A binder for this site on the TIGR02646 family protein from Bacillota had to negotiate a chemically mixed surface, largely made of loops, where positive charges and polar groups lay among hydrophobic side chains. Covering such a surface buries polar atoms, which then need partners to replace the water they lose. All structures and binding outcomes here were computed from modelled complexes, not measured.

Target sequence: MIKITKKREPRKLLEYRRLPGASYENMDGHLKQIILEHLLEEQGHLCAYCMRRIPETRKLPAGVSGATIEHWFPRNPESKEDHGQGLDYKNMLAVCSGNRGCGDKRNLTCDAKRGNQQLTVNPCNTETLRSITYTSNGYIKSSNPIIDRDLNTYLNLNCEAISLPETRKQVLNALIQDIRKHHPTGDIKQYCQRKLNQINNMDDIKIPFSGILIWWLEKHAKG

Starting binder, a helical miniprotein of 65 residues: MDLARVYDLIYQQEESPERIEKGLSKEGLIKKAIAILRKEAKALNYTPEEVEKAIKVIREYYEKR

Modelled complex:
């Protein structure tokens, strides 16, 4: 999981929010698609939670969606009168399907696992991300037990059935092999800092599962 | 089986570090996607019919490119 910097909302969402009786439930699919494309651009076309690739809509067959709009702060059913909470762009994320079709709740991830569970971990809030670490085997964890529960239980980001840890491990091992090829005997600190800067300067298309790369590079750029 | 998940497997292989480093052929990418699918099918108790349908989607994707 990496920081998401919220950009300006789509103008069409602003215009819609000003209409009498505007709600998320009544929003048409065209406006939802505009919002989703905006979210994906600011997220580097990655799921906000598991960081898998979400392809651009033009690369998917008609009728196949790679993502849905997630409300990080769940909408309260008792407060679905228009307080603007369901239409707050800063509260919206693009997320993957979370294996929603699998039928077994234990193997759901991301939004599909979370449902309406309140989270503390928030990709838009750097304070909630600082304690996130990884193992060399690709497992995500936190020394903060509240954040760790969000990652492991509420979002199920270590789901082995869809190879989430194994995929992060492969991404990390590829980085380590690349470093060994370029610096077989040397101090890697400068290389790690340059690579970290390169990853952090990516904008429209980010590296899938790059959270473990950033964590590893930050650790080795200092030491 | 979720059709979105089948496309996740395809795109995961297209962007995999192994593809970039090894320069896997179209056939190599197909084989790898199917191997991951079969592992997931076992873990998630997919039926043989679901697996064959998903394999067909993977092959058709690469045949059109």
């Amino acid at each position: 999981m990496i920081k998401i910097t919220k950009k300006r909302e789509p103008r069409k969402l602003l215009e819609y929010r000003r209409l009498p009786g505007a709600s998320y439930e009544n929003m048409d699919g065209h406006l939802k698609q505009i919002i989703l494309e905006h979210l994906l651009e600011e997220q580097g076309h990655l799921c906000a939670y598991c960081m898998r690739r979400i392809p651009e809509t033009r690369k998917l067959p008609a009728g196949v969606s790679g993502a849905t709009i997630e409300h990080w702060f769940p909408r309260n059913p008792e407060s679905k009168e228009d307080h603007g909470q369901g239409l707050d762009y800063k509260n919206m994320l693009a997320v993957c399907s979370g294996n929603r079709g699998c039928g077994d709740k234990r193997n759901l991830t991301c939004d599909a696992k979370r449902g309406n569970q309140q989270l503390t971990v928030n990709p838009c809030n750097t304070e909630t991300l600082r304690s996130i670490t990884y193992t060399s085997n690709g497992y995500i964890k936190s020394s903060n037990p509240i954040i760790d529960r969000d990652l492991n239980t509420y979002l199920n980001l270590n789901c082995e059935a869809i190879s989430l840890p194994e995929t992060r491990k492969q991404v990390l091992n590829a980085l380590i092999q690349d470093i060994r090829k370029h610096h077989p005997t040397g101090d890697i600190k400068q290389y790690c800092q340059r690579k970290l800067n390169q990853i952090n300067n990516m904008d429209d298309i980010k590296i899938p599962f790059s959270g473990i790369l950033i964590w590893w590079l930050e650790k080795h750029a200092k030491g | 089986m979720d059709l979105a998940r089948v496309y996740d497997l395809i795109y995961q292989q297209e962007e995999s570090p192994e593809r970039i480093e090894k320069g896997l052929s179209k056939e190599g990418l197909i084989k790898k996607a199917i191997a991951i699918l079969r592992k997931e099918a076992k873990a998630l108790n997919y039926t043989p019919e679901e697996v064959e349908k998903a394999i067909k989607v993977i092959r058709e994707y690469y045949e059109k490119r």

The starting binder was the current lead until a candidate improved on it. The first candidate changed tyrosine 46 to phenylalanine, in a binder loop that grazed the target's Asn99 and Cys102. Predicted binding was essentially unchanged, and the edit was dropped. Phe46 made no lasting contact, suggesting that the tyrosine hydroxyl contributed little.

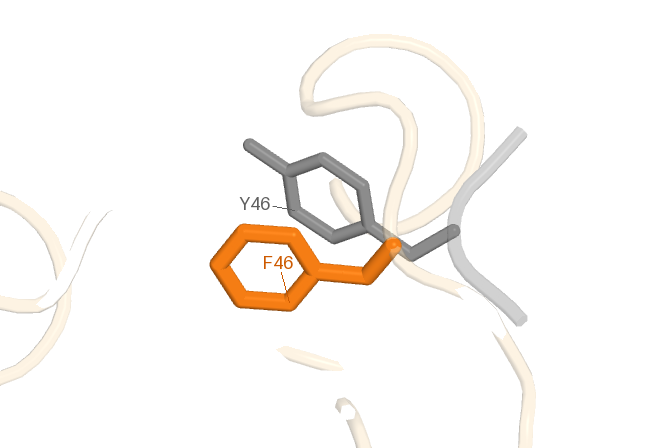
Tyrosine 46 to phenylalanine, with no target residue near enough to draw; close-ups show old side chains in gray, new ones in orange and target residues in blue. Throughout, dashed lines are the polar contacts of just the one model drawn; the description keeps to bonds found in a majority of the models.

Next came arginine 19 to serine, at a helix 2 position without steady target contact. Predicted binding was much stronger, and this candidate became the current lead. Ser19 made no lasting contact either. Removing positive charge may have suited a site bearing arginines and lysine, but the contacts did not explain the gain.

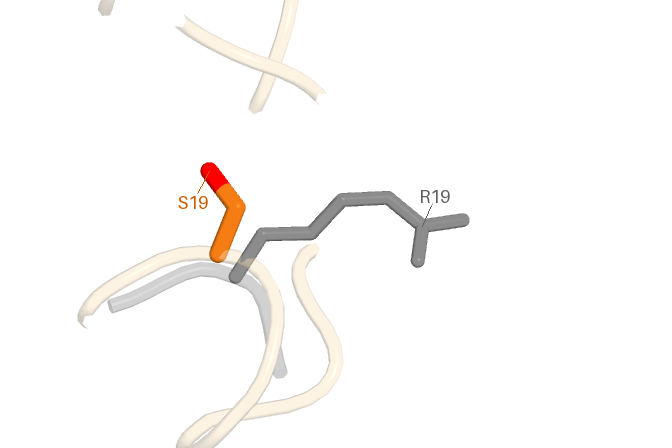
Arginine 19 to serine, with no target residue in drawing range.

Another candidate changed tyrosine 46 to tryptophan, where the loop still brushed the target's Asn99 and Cys102. The modelled interface deteriorated, so tyrosine stayed. Trp46 found no stable partner, and new hydrogen bonds from the binder's Asp2 did not compensate. The larger ring perhaps fitted the loop less well.

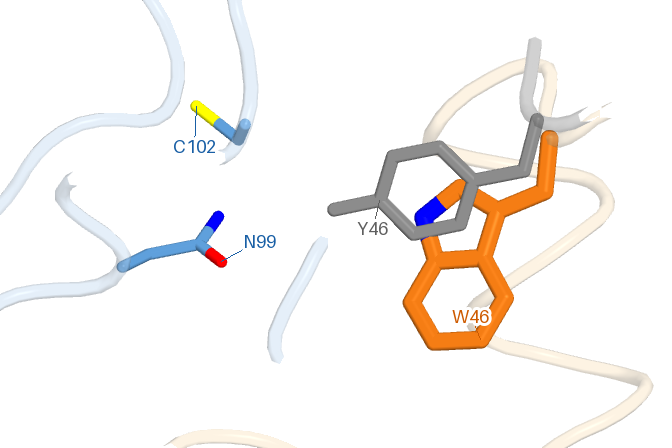
Tyrosine 46 to tryptophan, beside the target's Asn99 and Cys102.

Glutamine 13 to alanine altered a helix 1 residue that had no persistent contact with the target. The predicted effect was positive, and the edit joined Ser19 in the current lead. Ala13 gained no contacts; since alanine favors helices, it may have helped by steadying the binder itself.

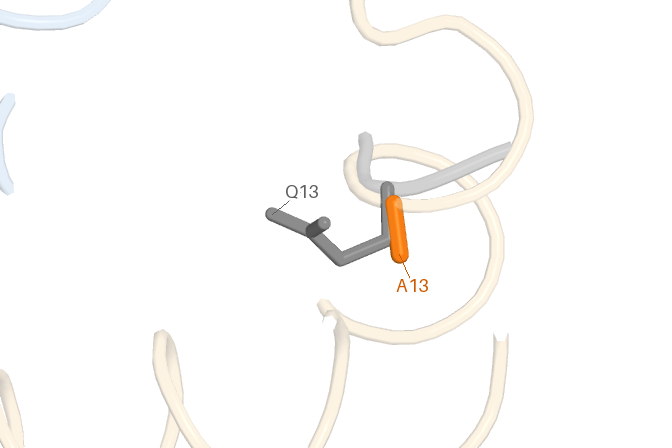
Glutamine 13 to alanine, with no target residue close enough to show.

One candidate paired tyrosine 7 to phenylalanine with glutamate 40 to tyrosine. Tyr7 in helix 1 had rested on the target's Leu60 and Pro61, and Glu40 in helix 3 on its Ile162. Predicted binding was far weaker, and neither edit was kept. Both replacements preserved that packing, and Tyr40 added a hydrogen bond to the Ile162 backbone. However, the binder's Gln12 lost its hydrogen bond to the target's Thr167, and the binder's Leu44 left the target's Ala161. Neither edit could be blamed individually.

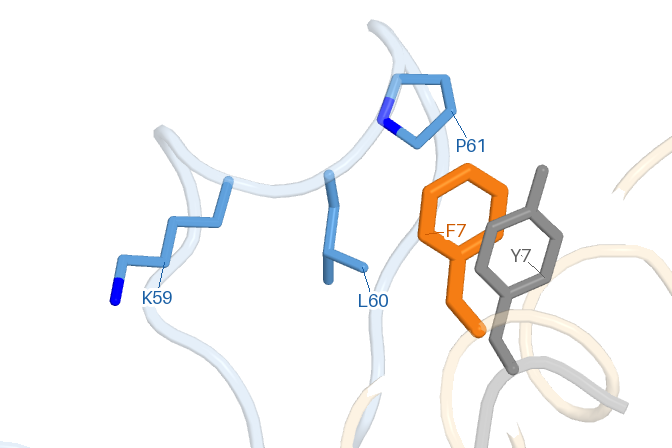
Tyrosine 7 to phenylalanine, with the target's Lys59, Leu60 and Pro61.

Glutamate 40 to valine, made alone, again replaced the residue lying against the target's Ile162. The modelled interface deteriorated sharply, and glutamate stayed. Val40 held no contact, and the binder's Gln12 and Leu44 suffered the same losses as before. As neither a short nor a bulky replacement had helped, glutamate's combination of reach, flexibility and charge probably mattered.

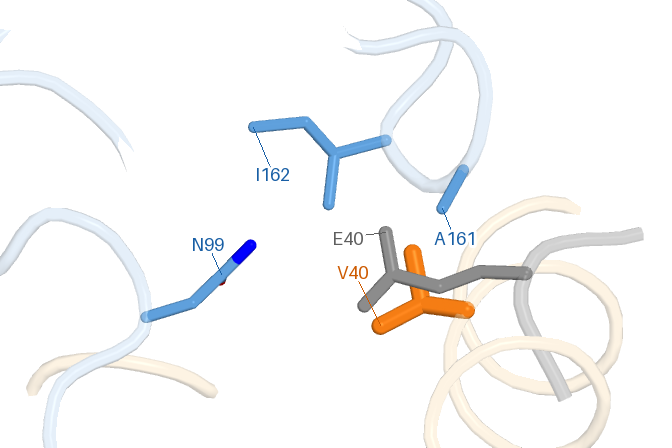
Glutamate 40 to valine, near the target's Asn99, Ala161 and Ile162.

Glutamate 15 to tyrosine replaced a helix 1 residue that packed against the target's Arg53 and Pro208 and formed a salt bridge with that arginine. Predicted binding was weaker, and the current lead stood. Tyr15 retained the packing, but the salt bridge vanished and the binder shifted. A neutral ring apparently could not substitute for the charge pairing.

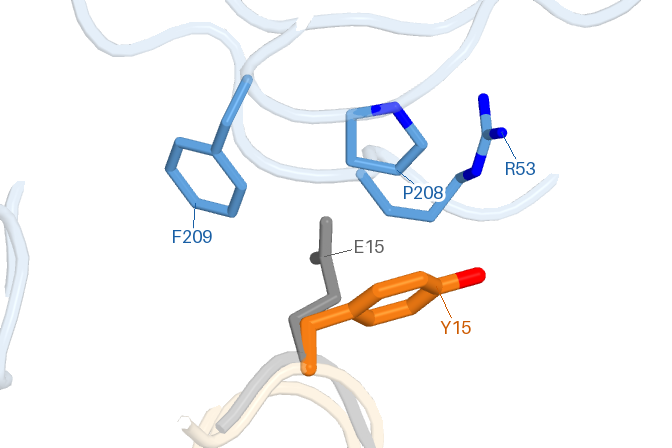
Tyrosine 15 in place of glutamate, with the target's Arg53, Pro208 and Phe209.

Arginine 5 to asparagine came together with tyrosine 7 to threonine. In helix 1, Arg5 had sat near the like charge of the target's Arg52, while Tyr7 covered its Leu60 and Pro61. The predicted effect was strongly negative, and both were discarded. Asn5 hydrogen-bonded to the target's Ser97 and leaned on its Asn99, but Thr7 only skimmed the hydrophobic patch. Losing the ring's coverage was a plausible cause, though the pairing left this unproven.

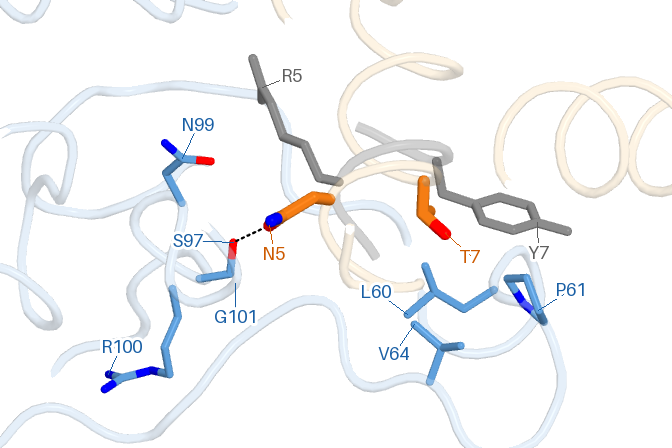
Arginine 5 to asparagine and tyrosine 7 to threonine, with target residues including Leu60, Pro61, Ser97 and Asn99.

Glutamate 15 to isoleucine revisited the salt-bridge partner of the target's Arg53. The modelled interface deteriorated, and the edit was set aside. The binder moved, placing Ile15 against the target's Gln170 and Val171, while its own Tyr7 and Tyr11 lost some packing. Both uncharged replacements had now displaced the binder, suggesting that the salt bridge helped position it.

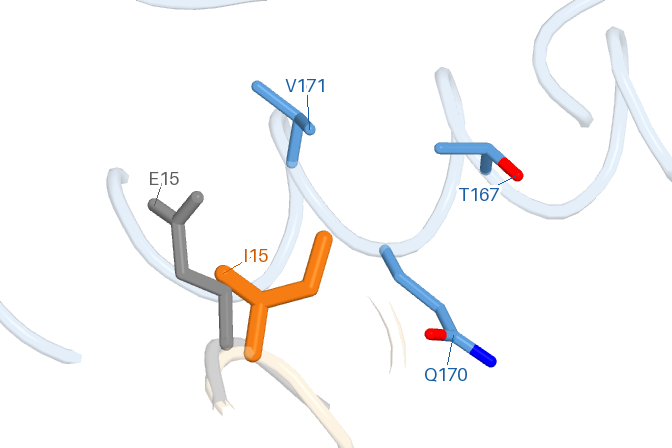
Glutamate 15 to isoleucine, with the target's Thr167, Gln170 and Val171.

The next candidate combined glutamine 12 to glycine with leucine 44 to phenylalanine. Gln12 in helix 1 had hydrogen-bonded to the target's Thr167, and Leu44 in helix 3 had lain against its Asn107 and Ala161. Predicted binding became much weaker, and neither was retained. Gly12 lost the hydrogen bond, while Phe44 extended its packing to the target's Asn99, Cys102 and Ile162. Glycine may have loosened the helix, or the ring may have crowded its neighbors; these could not be separated.

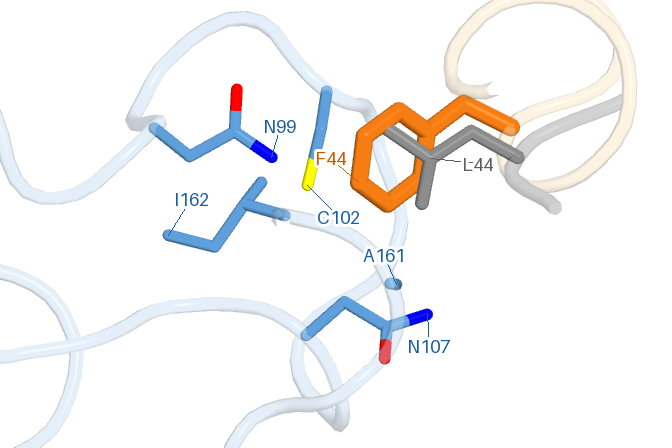
Leucine 44 to phenylalanine, among the target's Asn99, Cys102, Asn107, Ala161 and Ile162.

Arginine 5 to lysine was tried with glutamate 40 to proline, replacing the residues beside the target's Arg52 and Ile162, respectively. The predicted effect was large and negative, leaving the current lead in place. Lys5 reached the target's Asn99 and Arg100 backbone, and Pro40 still touched Ile162. Proline lacks both glutamate's charge and the backbone hydrogen a helix needs, making it the likelier culprit, although it was not tested alone.

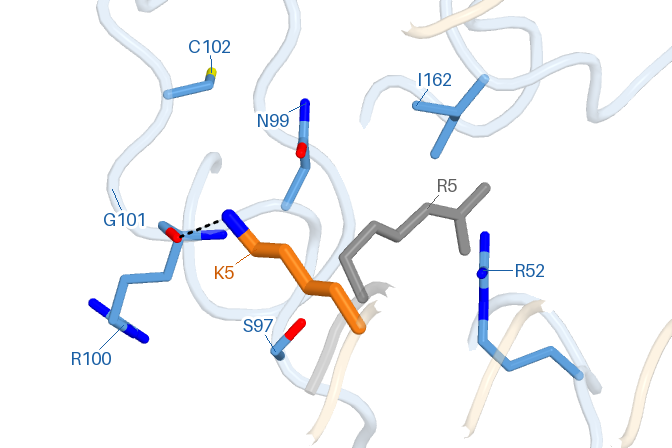
Arginine 5 to lysine, with target residues including Arg52, Asn99 and Arg100.

Proline 17 to valine changed a helix 2 residue nestled against the target's Val171 and Ala174. The modelled interface deteriorated greatly, so proline remained. Val17 held no contact, and the binder's Gln12 let go of the target's Thr167. Hydrophobicity alone seemed insufficient; proline's rigid ring probably set the local shape needed to meet this target helix.

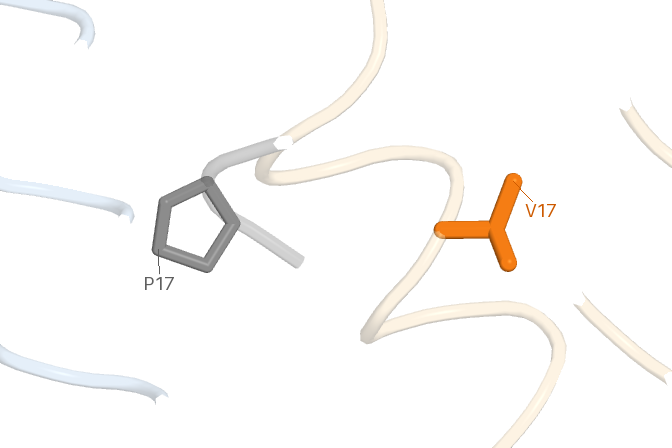
Proline 17 to valine, with no target residue near enough to appear.

Arginine 5 to phenylalanine was combined with isoleucine 36 to arginine. Arg5 still lay near the target's Arg52, whereas Ile36 in helix 3 had no regular partner. Predicted binding was stronger, and both edits entered the current lead. Phe5 lightly touched the target's Asn99 and Ile162. Arg36 hydrogen-bonded to the target's Ile162 backbone and to Thr167, which the binder's Gln12 released, and the binder's Glu40 gained a hydrogen bond to the target's Ser163. Relieved repulsion, the new polar network or both could have accounted for the gain.

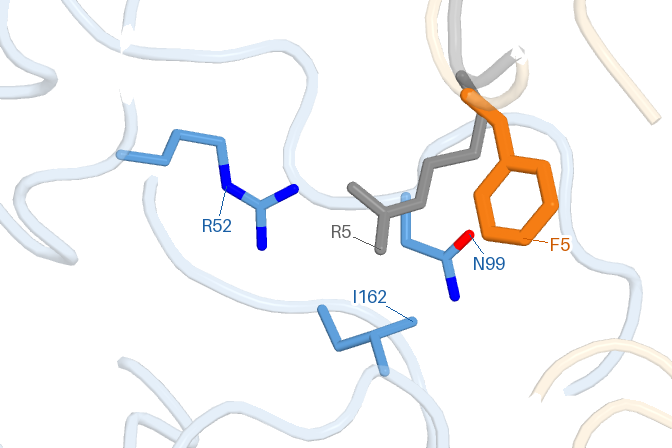
Arginine 5 to phenylalanine, with the target's Arg52, Asn99 and Ile162.

Tyrosine 46 to isoleucine returned to the loop, now in glancing contact with the target's Asn99, Gly101 and Cys102. Predicted binding was far weaker, and the edit was dropped. Ile46 had no sustained contact, but neither had the tolerated phenylalanine, so contacts alone could not explain this. A ring of tyrosine's size may have supported the binder's own fold better than tryptophan or a branched chain.

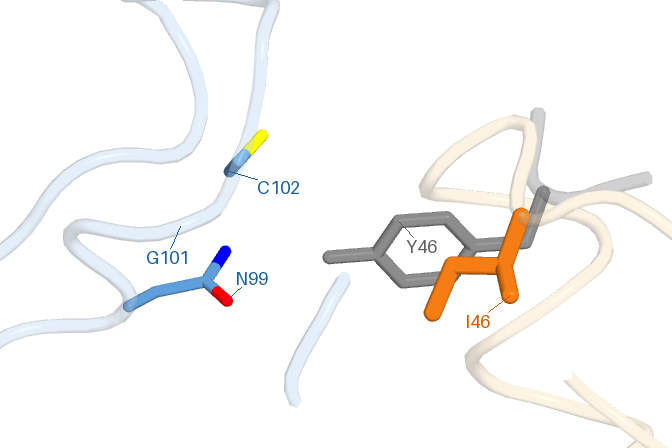
Tyrosine 46 to isoleucine, near the target's Asn99, Gly101 and Cys102.

Tyrosine 11 to phenylalanine altered a helix 1 residue that rested on the target's Pro55 and hydrogen-bonded to its Lys59 backbone. The predicted effect was neutral, and tyrosine was kept. Phe11 lost the hydrogen bond but packed against the target's Pro55, Lys59 and Leu60, suggesting that the ring mattered more than its hydroxyl.

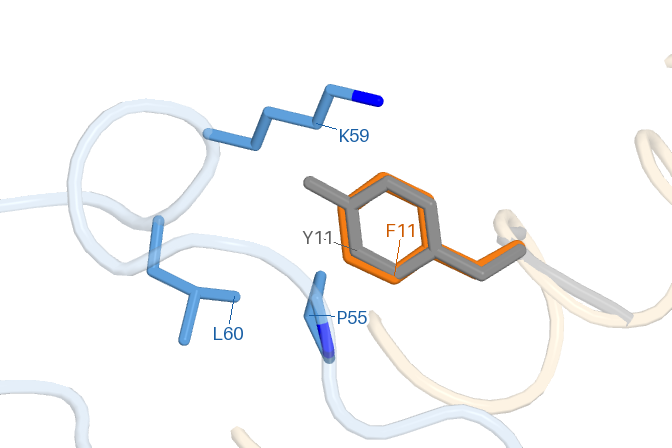
Tyrosine 11 to phenylalanine, with the target's Pro55, Lys59 and Leu60.

Aspartate 8 to lysine reversed the charge of a helix 1 residue salt-bridged to the target's Arg52. The modelled interface deteriorated severely, and aspartate stayed. No reliable binding arrangement emerged, so new contacts could not be assigned. Attraction had presumably become repulsion.

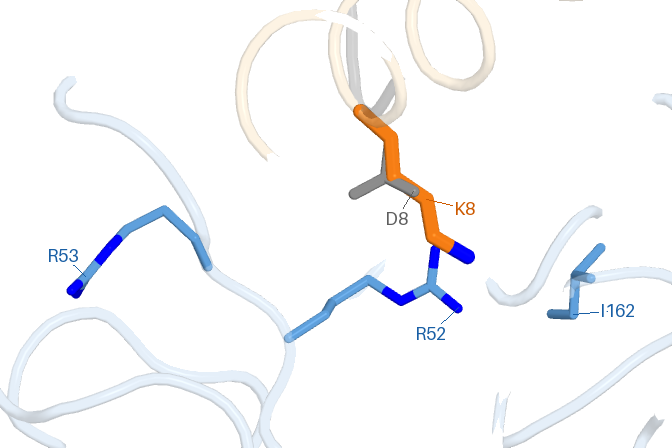
Aspartate 8 to lysine, laid onto the current lead's pose, with the target's Arg52, Arg53 and Ile162.

The best design overall carried arginine 5 to phenylalanine, glutamine 13 to alanine, arginine 19 to serine and isoleucine 36 to arginine. Its predicted binding was much stronger than the starting binder's, and its interface was modelled with confidence.

Final binder: MDLAFVYDLIYQAEESPESIEKGLSKEGLIKKAIARLRKEAKALNYTPEEVEKAIKVIREYYEKR

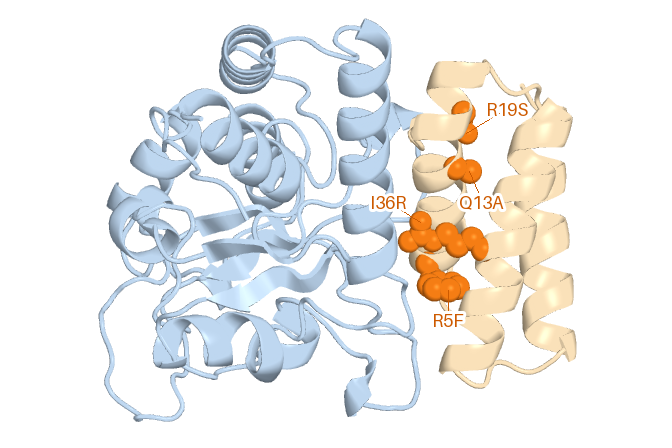
The whole final complex, with the target pale blue, the binder pale orange and side chains that differ from the start as orange spheres.

For this target, the predictions favored acidic binder residues at positions 8 and 15, facing the target's Arg52 and Arg53. They favored aromatic rings at 7 and 11 over the target's Pro55 to Pro61 stretch, and proline at 17 against its Val171 and Ala174. On helix 3, the favored arrangement had Arg36 and Glu40 hydrogen-bonding around the target's Ile162, Ser163 and Thr167, with the binder's Ala43 and Leu44 against the target's Ala161. Arg36 was supported only in combination with Phe5.

With little or no direct contact, the predictions also favored alanine at binder position 13, serine at 19, and tyrosine or phenylalanine at 46. They argued against reversing or removing the acidic charges, swapping out Pro17, and probably against shrinking Tyr7 or placing glycine or proline within a helix. Extra contacts were no guarantee of stronger predicted binding.